Antibody substitutions at a helix and loop surface of RutC

The target is the bacterial aminoacrylate peracid reductase RutC, possibly one domain of the full protein. The site covers a helix, the loop after it and neighbouring loops, mixing hydrophobic and charged side chains. The binder is an antibody Fv, numbered sequentially along each chain. Every structure and binding effect here is inferred by computation, and none is measured.

Target sequence: MARPVRVGNLVEVSGTAAADEQGNILGGDDYYEQTKAALRIIGEGLGQLGAFLEHVVRTRVYLRDPGRWEDAGRAHGEVFGQIRPANTIVGVAGFVDPRILVEVEATAVVEES

Starting design: VH: QVQLVQSGAEVKKPGASVKLSCKASGYSLTDYFMHWVRQAPGQSLEWLGWITPGGGYKQYSQKFQDRVTITRDTSARTSYMELSSLRSGDTAVYFCARGGPLIYPFLFDYWGKGTLVTVSS VL: DIQMTQSPDSLAVSLGERATINCKSSQSLYRRRIRSNRLAWYQQKPGQPPKVLIYWGSTRESGVPDRFSASGSGTDFTLTISSLQAADVAVYYCHQSRNQRITFGQGTKVEIK

Co-folded model of the target and the binder:
Amino acid sequence: MARPVRVGNLVEVSGTAAADEQGNILGGDDYYEQTKAALRIIGEGLGQLGAFLEHVVRTRVYLRDPGRWEDAGRAHGEVFGQIRPANTIVGVAGFVDPRILVEVEATAVVEES
Amino acid sequence: QVQLVQSGAEVKKPGASVKLSCKASGYSLTDYFMHWVRQAPGQSLEWLGWITPGGGYKQYSQKFQDRVTITRDTSARTSYMELSSLRSGDTAVYFCARGGPLIYPFLFDYWGKGTLVTVSS
Amino acid sequence: DIQMTQSPDSLAVSLGERATINCKSSQSLYRRRIRSNRLAWYQQKPGQPPKVLIYWGSTRESGVPDRFSASGSGTDFTLTISSLQAADVAVYYCHQSRNQRITFGQGTKVEIK
């Protein structure tokens, strides 16, 4: 589950892995599929706070193996190609759950009408 | 197979309230925005408002904001729209419509069949 | 609220000929950051709820025939049916969501001449 916090028009989404509410890893042993699932979960979390993916201005993609950046980047580009948030992809030493290959965090800003 | 099943037709007198329901199947109500839209006979579409998947945020049409309330009941997989202080001009078919993909939830990808509300003296 | 005005109110066109519907908004619908107009076109046939044809100004929904196209930006938008078919007899609405509030145009009835 994504864990978003909203203060005014700013929405921050904590590091989100491809995991369901029962802790099952979605997308298997696949960087592209885990990234796609994490982004879908982020979108659902944003929606619960009155935001959506077009509001995202910043993403950070954390990889267990930074050599797999192209797979994660492809998933990111399919979602954010027109939105073009500021993005960082970096390798990390690991995650709490060793089955997790990717975590993504996001910042969104809701426009006033 | 997404379906939005709406409650049955209502006949009301001026000054009364009506509360309509829209039950979702084939998807989780909490995962998509829900919109309510009405259409009087032979007239254009009028948007009434939306509610977020979590129910914590809502936006209403400025024209209706003093009379409309949109809610949800997650356990019943149902969204409700209540319109108060009814007048004859409120006679219309009232639709629920699901907001589309999470990227931009303001395109209506699935609609209920509508509920006719008739307001007559 | 952003007002949406369509023209004409009704239009009779011979089979195979071009139908053109105009929509004007009281404010720009263009979002510069994502380079997109927050305008959609809906088709409504008798006894049915509306169906989206075109969104984000000019993007055709999946399954919508190529004869439907749309153009315009900012405040002036056009829906074109390049070769009218019998199945295209309907009322057409423009719809804006620029400010996360929705306004429909009054509709244009298209008929076979």
């Amino acid at each position: 589950m994504a864990r978003p916090v909203r203060v005014g028009n700013l929405v921050e989404v904590s590091g989100t892995a491809a995991a369901d509410e029962q802790g099952n890893i979605l997308g298997g042993d696949d960087y592209y599929e885990q990234t796609k699932a994490a982004l879908r979960i982020i979108g659902e979390g944003l929606g619960q706070l009155g935001a959506f993916l077009e509001h995202v201005v910043r993403t950070r993609v954390y990889l267990r193996d930074p050599g797999r950046w192209e797979d994660a980047g492809r998933a990111h580009g399919e979602v954010f190609g027109q939105i073009r948030p500021a993005n960082t992809i970096v390798g990390v030493a690991g995650f709490v759950d060793p089955r997790i290959l990717v975590e993504v965090e996001a910042t969104a800003v809701v426009e006033e009408s | 197979q997404v379906q939005l099943v709406q409650s049955g037709a209502e006949v009301k007198k001026p000054g009364a309230s009506v509360k309509l329901s829209c039950k979702a199947s084939g998807y989780s109500l909490t995962d998509y925005f829900m919109h309510w839209v009405r259409q009087a006979p032979g007239q254009s579409l009028e948007w009434l408002g939306w509610i977020t998947p979590g129910g914590g945020y809502k936006q209403y049409s400025q024209k209706f904001q003093d009379r409309v309330t949109i809610t949800r009941d997650t356990s019943a997989r149902t969204s409700y729209m209540e319109l108060s202080s009814l007048r004859s001009g409120d006679t219309a078919v009232y639709f629920c419509a699901r907001g589309g993909p999470l990227i931009y939830p303001f395109l209506f990808d699935y609609w209920g069949k509508g509920t006719l509300v008739t307001v007559s003296s | 609220d952003i007002q949406m005005t369509q023209s004409p109110d009704s239009l009779a066109v011979s089979l195979g000929e071009r139908a053109t519907i105009n929509c004007k908004s009281s404010q720009s619908l263009y979002r510069r950051r994502i380079r997109s107009n927050r305008l959609a076109w809906y088709q409504q046939k008798p006894g049915q709820p509306p169906k989206v044809l075109i969104y984000w100004g000019s993007t055709r929904e999946s399954g919508v025939p190529d004869r439907f196209s749309a153009s315009g930006s900012g405040t002036d938008f056009t829906l074109t049916i390049s070769s009218l078919q019998a199945a295209d007899v309907a009322v057409y609405y423009c719809h804006q969501s620029r400010n996360q509030r929705i306004t429909f145009g009054q509709g244009t009835k298209v008929e076979i001449k």

The starting design is the first working design. Its heavy-chain CDR-H3 lies against target Phe52, Leu53 and Ile83 and forms backbone hydrogen bonds with Leu53 and Glu54. Light-chain arginines make salt bridges with target Glu54 and Glu111, while heavy-chain Asp31 sits near the like-charged target Glu44.

Heavy-chain Phe106Val with light-chain Gln100Asn lowers predicted affinity. Both original residues, in CDR-H3 and CDR-L3, rest against target Phe52, and Gln100 also hydrogen bonds to target His55. The variant cannot be placed reliably. The shorter side chains may fall short of these partners, but their effects cannot be separated.

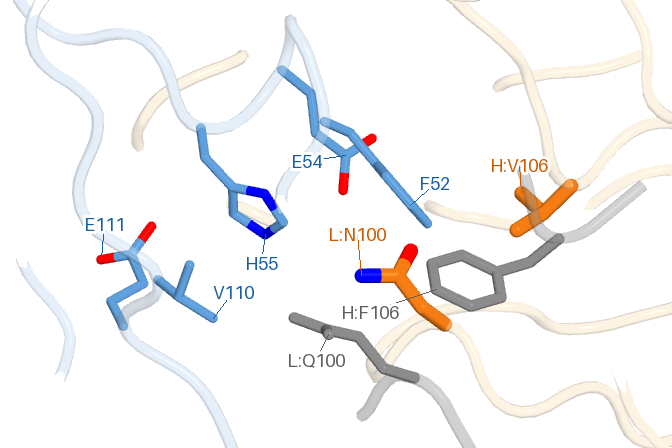
Light-chain Gln100Asn and heavy-chain Phe106Val near target Phe52, Glu54 and His55, with old side chains gray, new ones orange and target residues blue. Dashes in these pictures mark polar contacts in a single prediction; some don't hold up in repeat predictions, and the text doesn't count them.

With heavy-chain Tyr57Arg and Phe106Trp, predicted affinity is lower. Tyr57 in CDR-H2 lies against target Arg6, Leu49 and Gly50, whereas arginine only grazes Leu49. Trp106 keeps the Phe52 contact and adds a hydrogen bond to target Glu54, but CDR-H3 loses its backbone bonds to Leu53 and Glu54. That loss plausibly outweighs the new bond.

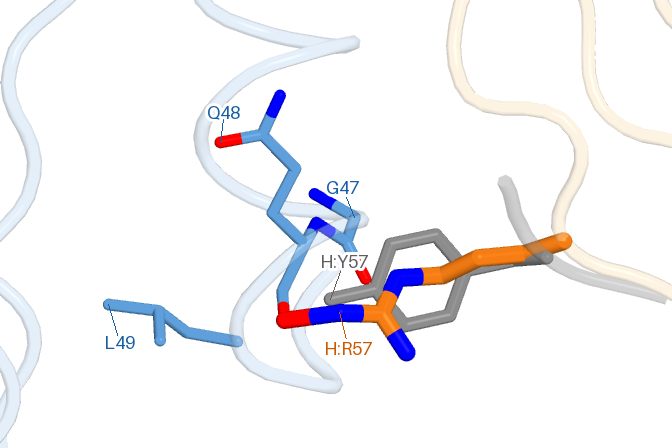
Heavy-chain Tyr57Arg near target Gly47, Gln48 and Leu49, with the old binder laid onto the new pose.

Pairing heavy-chain Tyr104Gln with light-chain Arg101Leu gives lower predicted affinity. Tyr104 in CDR-H3 covers target Phe52 and Glu54, while Arg101 in CDR-L3 only brushes target Ser113. No dependable pose emerges. Removing the aromatic ring is the likelier cause, though neither substitution is tested alone.

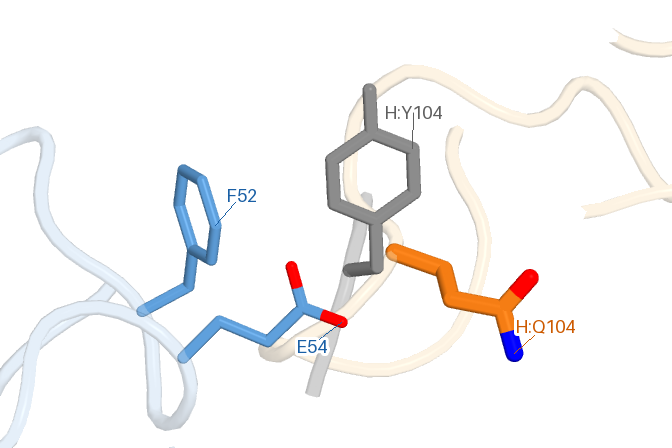
Heavy-chain Tyr104Gln near target Phe52 and Glu54, with the variant laid onto the earlier design's pose.

Heavy-chain Ile103Leu alone makes predicted affinity much lower. Ile103 sits against target Leu53 and Ile83 while its backbone bonds to Glu54, and with leucine the binding mode becomes uncertain. The two residues are equal in size, so shape probably matters: isoleucine branches next to the backbone and favors an extended conformation suited to backbone pairing.

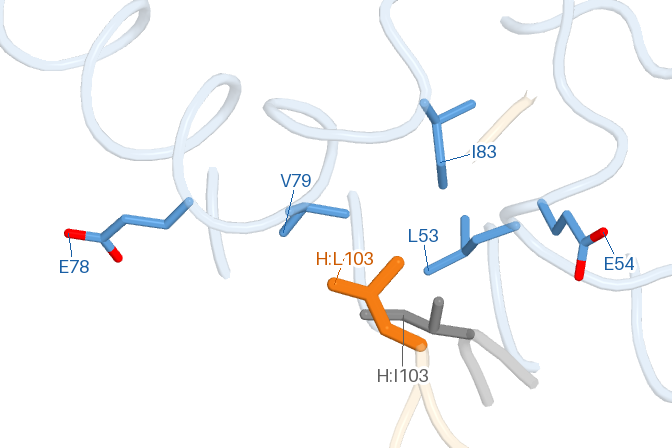
Heavy-chain Ile103Leu among target Leu53, Glu54, Val79 and Ile83.

Predicted affinity falls with heavy-chain Thr30Gly and light-chain Ile34Arg. Thr30 in CDR-H1 has only a glancing contact with target Gln48, and Ile34 in CDR-L1 meets target Ile83. The variant has no trustworthy pose. Trading a hydrophobic contact for more charge in an arginine-rich loop may be costly, as may the flexibility of glycine.

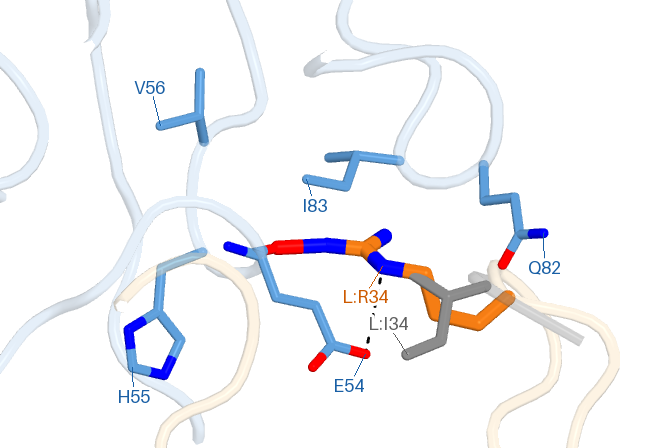
Light-chain Ile34Arg near target Glu54, Gln82 and Ile83.

Heavy-chain Gly54Ile with Tyr57Leu raises predicted affinity, and this variant becomes the working design. Both positions are in CDR-H2, and the pose shifts. Where Gly54 hardly reaches target Gln48, isoleucine nestles among target Asp20, Leu26, Arg40, Ile41 and Glu44, with a backbone hydrogen bond to Glu44. Leu57 leaves the tyrosine's partners for Glu44 and Gln48. Heavy-chain Thr52 gains a hydrogen bond to Glu44, and Asp31 exchanges its unfavorable neighbour for a salt bridge with target Arg40. The pair appears to seat the heavy chain better on the helix.

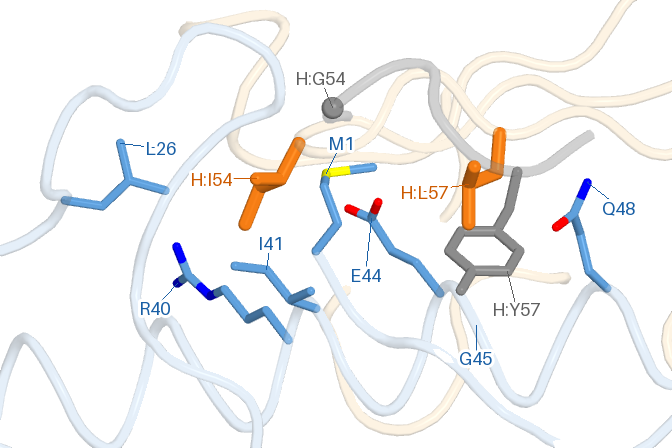
Heavy-chain Gly54Ile and Tyr57Leu near target Arg40, Ile41, Glu44 and Gln48, with the old binder laid onto the new pose.

The combination of heavy-chain Asp31Glu and light-chain Arg33Asp has lower predicted affinity. Glu31 still touches target Arg40 but loses the salt bridge. Arg33 in CDR-L1 hydrogen bonds to the backbone of target Glu54, Val56 and Ile83. Aspartate instead bonds to the backbone of target Glu111, close to that residue's negative charge. Light-chain Arg31 also loses its salt bridge to Glu54, although Arg98 gains one to Glu111. Poorer charge matching on both chains is a reasonable explanation.

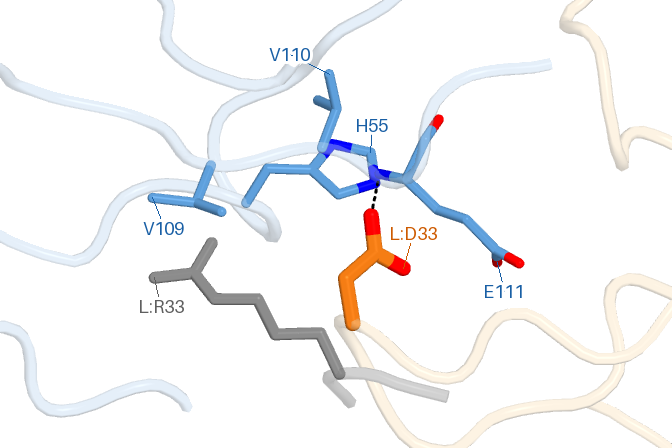
Light-chain Arg33Asp near target His55, Val110 and Glu111, with the old binder laid onto the new pose.

For heavy-chain Ile54Met with Gly56Ile, predicted affinity is much lower. Methionine keeps the contact and backbone bond with target Glu44 but gives up the isoleucine's other partners. Ile56 reaches target Gln48, where glycine only skims Glu44, and heavy-chain Gly55 loses its backbone bond to Glu44. Either a poorer fit at 54 or a distorted turn at 56 could be responsible.

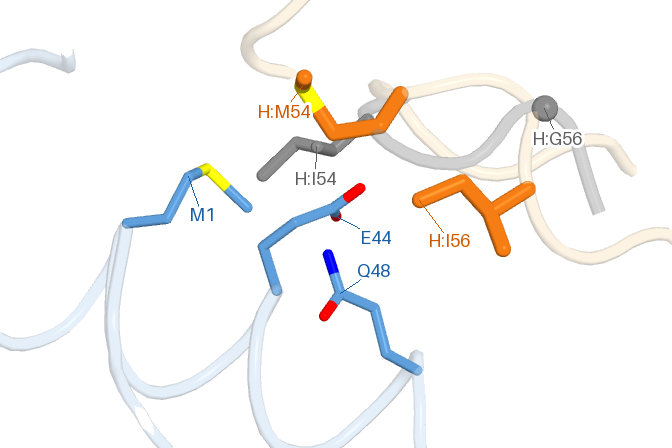
Heavy-chain Ile54Met and Gly56Ile near target Met1, Glu44 and Gln48, with the old binder laid onto the new pose.

Heavy-chain Leu102Phe gives much higher predicted affinity and is carried forward. In the shifted pose, this CDR-H3 leucine contacts target Arg40, Leu53 and Val79. Phenylalanine keeps these and also reaches Lys36. The larger ring probably fills more of the space between the hydrophobic residues and the aliphatic stems of the basic ones.

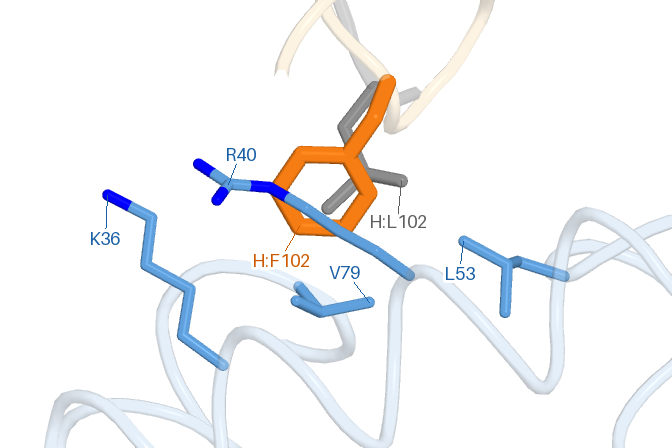
Heavy-chain Leu102Phe among target Lys36, Arg40, Leu53 and Val79.

Heavy-chain Trp50Gln and Leu57His together leave predicted affinity lower. Trp50 in CDR-H2 lies over target Gly47, while glutamine finds no stable partner. His57 hydrogen bonds to target Gln48 but lacks the leucine's contact with Glu44, and heavy-chain Phe33 parts from target Phe52. The new polar bond apparently does not repay the lost nonpolar cover.

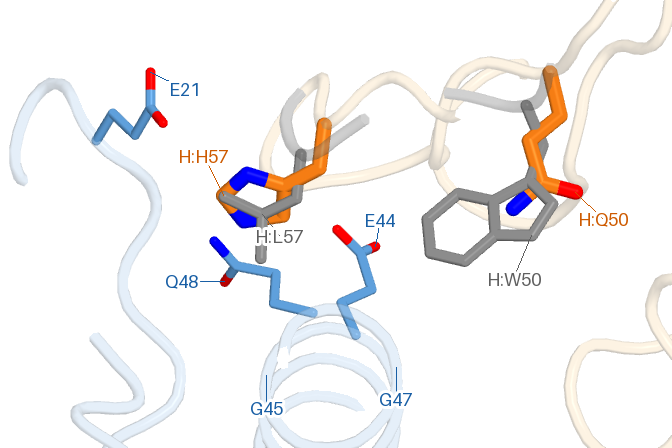
Heavy-chain Leu57His and Trp50Gln near target Glu44, Gly47 and Gln48.

Predicted affinity is higher with heavy-chain Lys58Thr and Phe106Leu, and both enter the working design. Position 58 in CDR-H2 loses its backbone bond to target Gln48 and now scarcely meets it, while Leu106 maintains the contact with target Phe52. Neither position gains a partner. Instead, heavy-chain Ile103 adds a backbone bond and side-chain contact with target Leu53, and Phe33 moves from Phe52 to Glu44. Better seating of CDR-H3 may explain the gain, which cannot be assigned to either substitution.

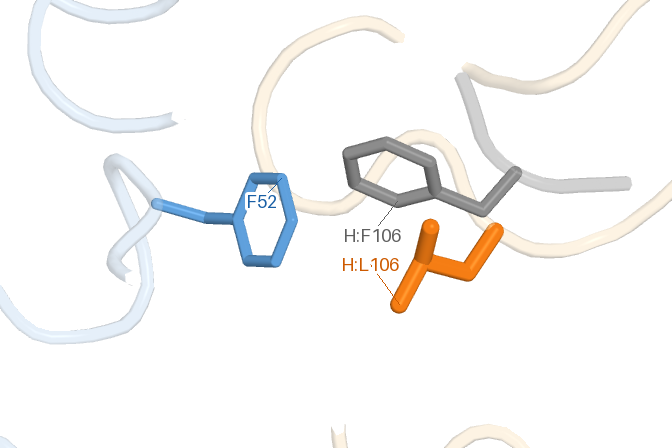
Heavy-chain Phe106Leu beside target Phe52.

Heavy-chain Ile103Leu, made in this newer background, yields much lower predicted affinity. Leucine still touches target Val79 and Ile83, but loses the contacts and backbone bonds with Leu53 and Glu54. Neighbouring Tyr104 also leaves target Phe52. This supports the inference that isoleucine's shape holds the loop in register with the target backbone.

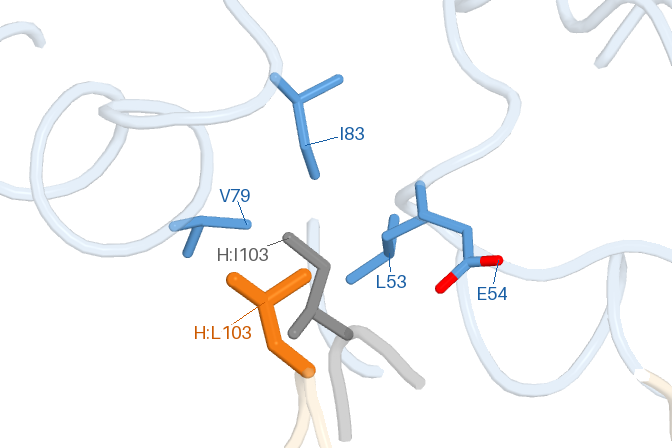
Heavy-chain Ile103Leu near target Leu53, Glu54, Val79 and Ile83.

Heavy-chain Phe33Trp with Gly55Ser leaves predicted affinity about the same, so the working design stands. In CDR-H1, tryptophan extends the phenylalanine's contact with target Glu44 to Gly43, Gly47 and Phe52. Ser55 in CDR-H2 keeps the backbone bond to Glu44 and adds a side-chain bond. The contacts do not explain why these additions bring no gain.

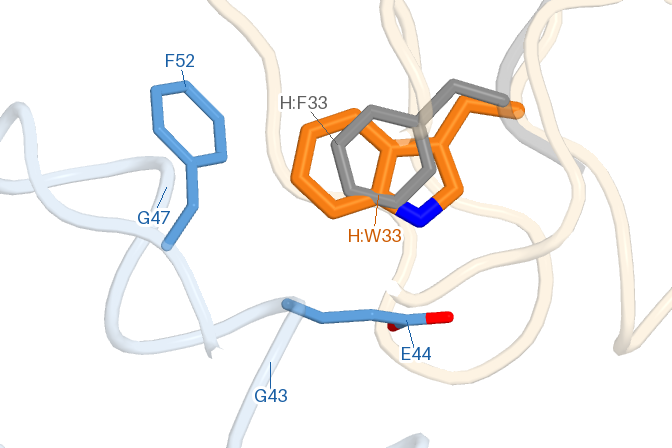
Heavy-chain Phe33Trp near target Gly43, Glu44, Gly47 and Phe52.

With heavy-chain Gly55Ser alone, predicted affinity is essentially unchanged, and the substitution is not kept. Serine again adds a hydrogen bond to target Glu44 alongside the backbone bond glycine already makes. The extra bond may merely replace one to water.

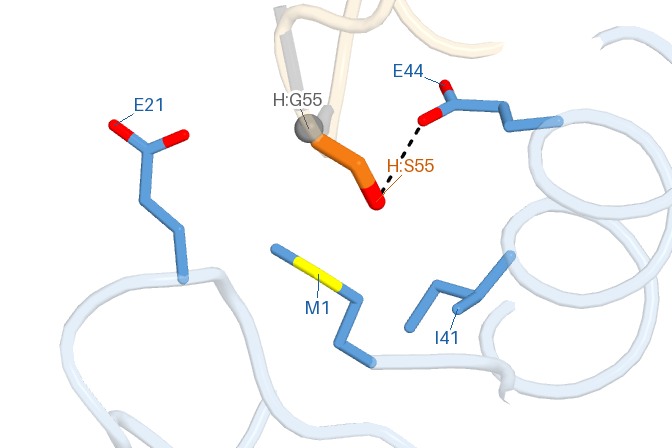
Heavy-chain Gly55Ser near target Glu21, Ile41 and Glu44.

The best design overall carries heavy-chain Gly54Ile, Tyr57Leu, Lys58Thr, Leu102Phe and Phe106Leu, with the light chain unchanged. Its modelled interface is confident, and its predicted affinity is much higher than that of the starting design.

Final design: VH: QVQLVQSGAEVKKPGASVKLSCKASGYSLTDYFMHWVRQAPGQSLEWLGWITPIGGLTQYSQKFQDRVTITRDTSARTSYMELSSLRSGDTAVYFCARGGPFIYPLLFDYWGKGTLVTVSS VL: DIQMTQSPDSLAVSLGERATINCKSSQSLYRRRIRSNRLAWYQQKPGQPPKVLIYWGSTRESGVPDRFSASGSGTDFTLTISSLQAADVAVYYCHQSRNQRITFGQGTKVEIK

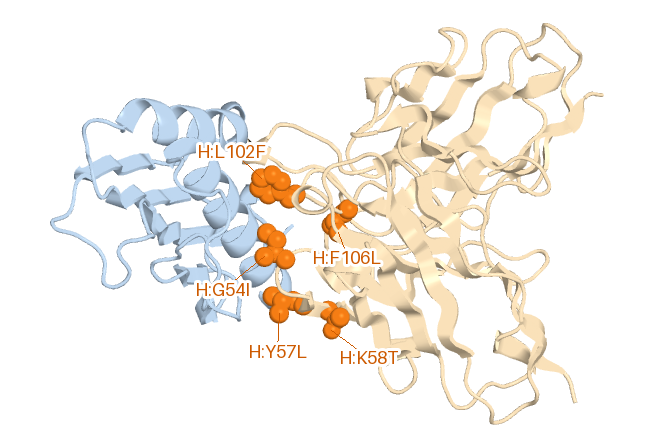
The whole final complex, with the target pale blue, the binder pale orange and side chains that differ from the start as orange spheres.

The predictions favor a CDR-H3 that pairs with the backbone of target Leu53 and Glu54, with isoleucine at heavy-chain 103 and phenylalanine at 102 against target Arg40, Leu53 and Val79. These two preferences are the clearest, since each is tested alone. Around target Phe52, the favored design has heavy-chain Tyr104, Pro105 and a hydrophobic residue at 106, where leucine suffices. Along the helix, it has nonpolar heavy-chain Trp50, Ile54 and Leu57, hydrogen bonds from CDR-H2 to target Glu44, and Asp31 opposite target Arg40. Light-chain Arg31, Arg38 and Arg98 complement target Glu54 and Glu111, while Arg33 bonds to the target backbone.

The predictions argue most directly against leucine at heavy-chain 103. On the weaker evidence of paired substitutions, they also disfavor an acid at light-chain 33, polar replacements at heavy-chain 50, 57 and 104 or light-chain 34, and methionine at heavy-chain 54 combined with bulk at 56. Added contacts at heavy-chain 33 and 55 are tolerated but bring no predicted benefit.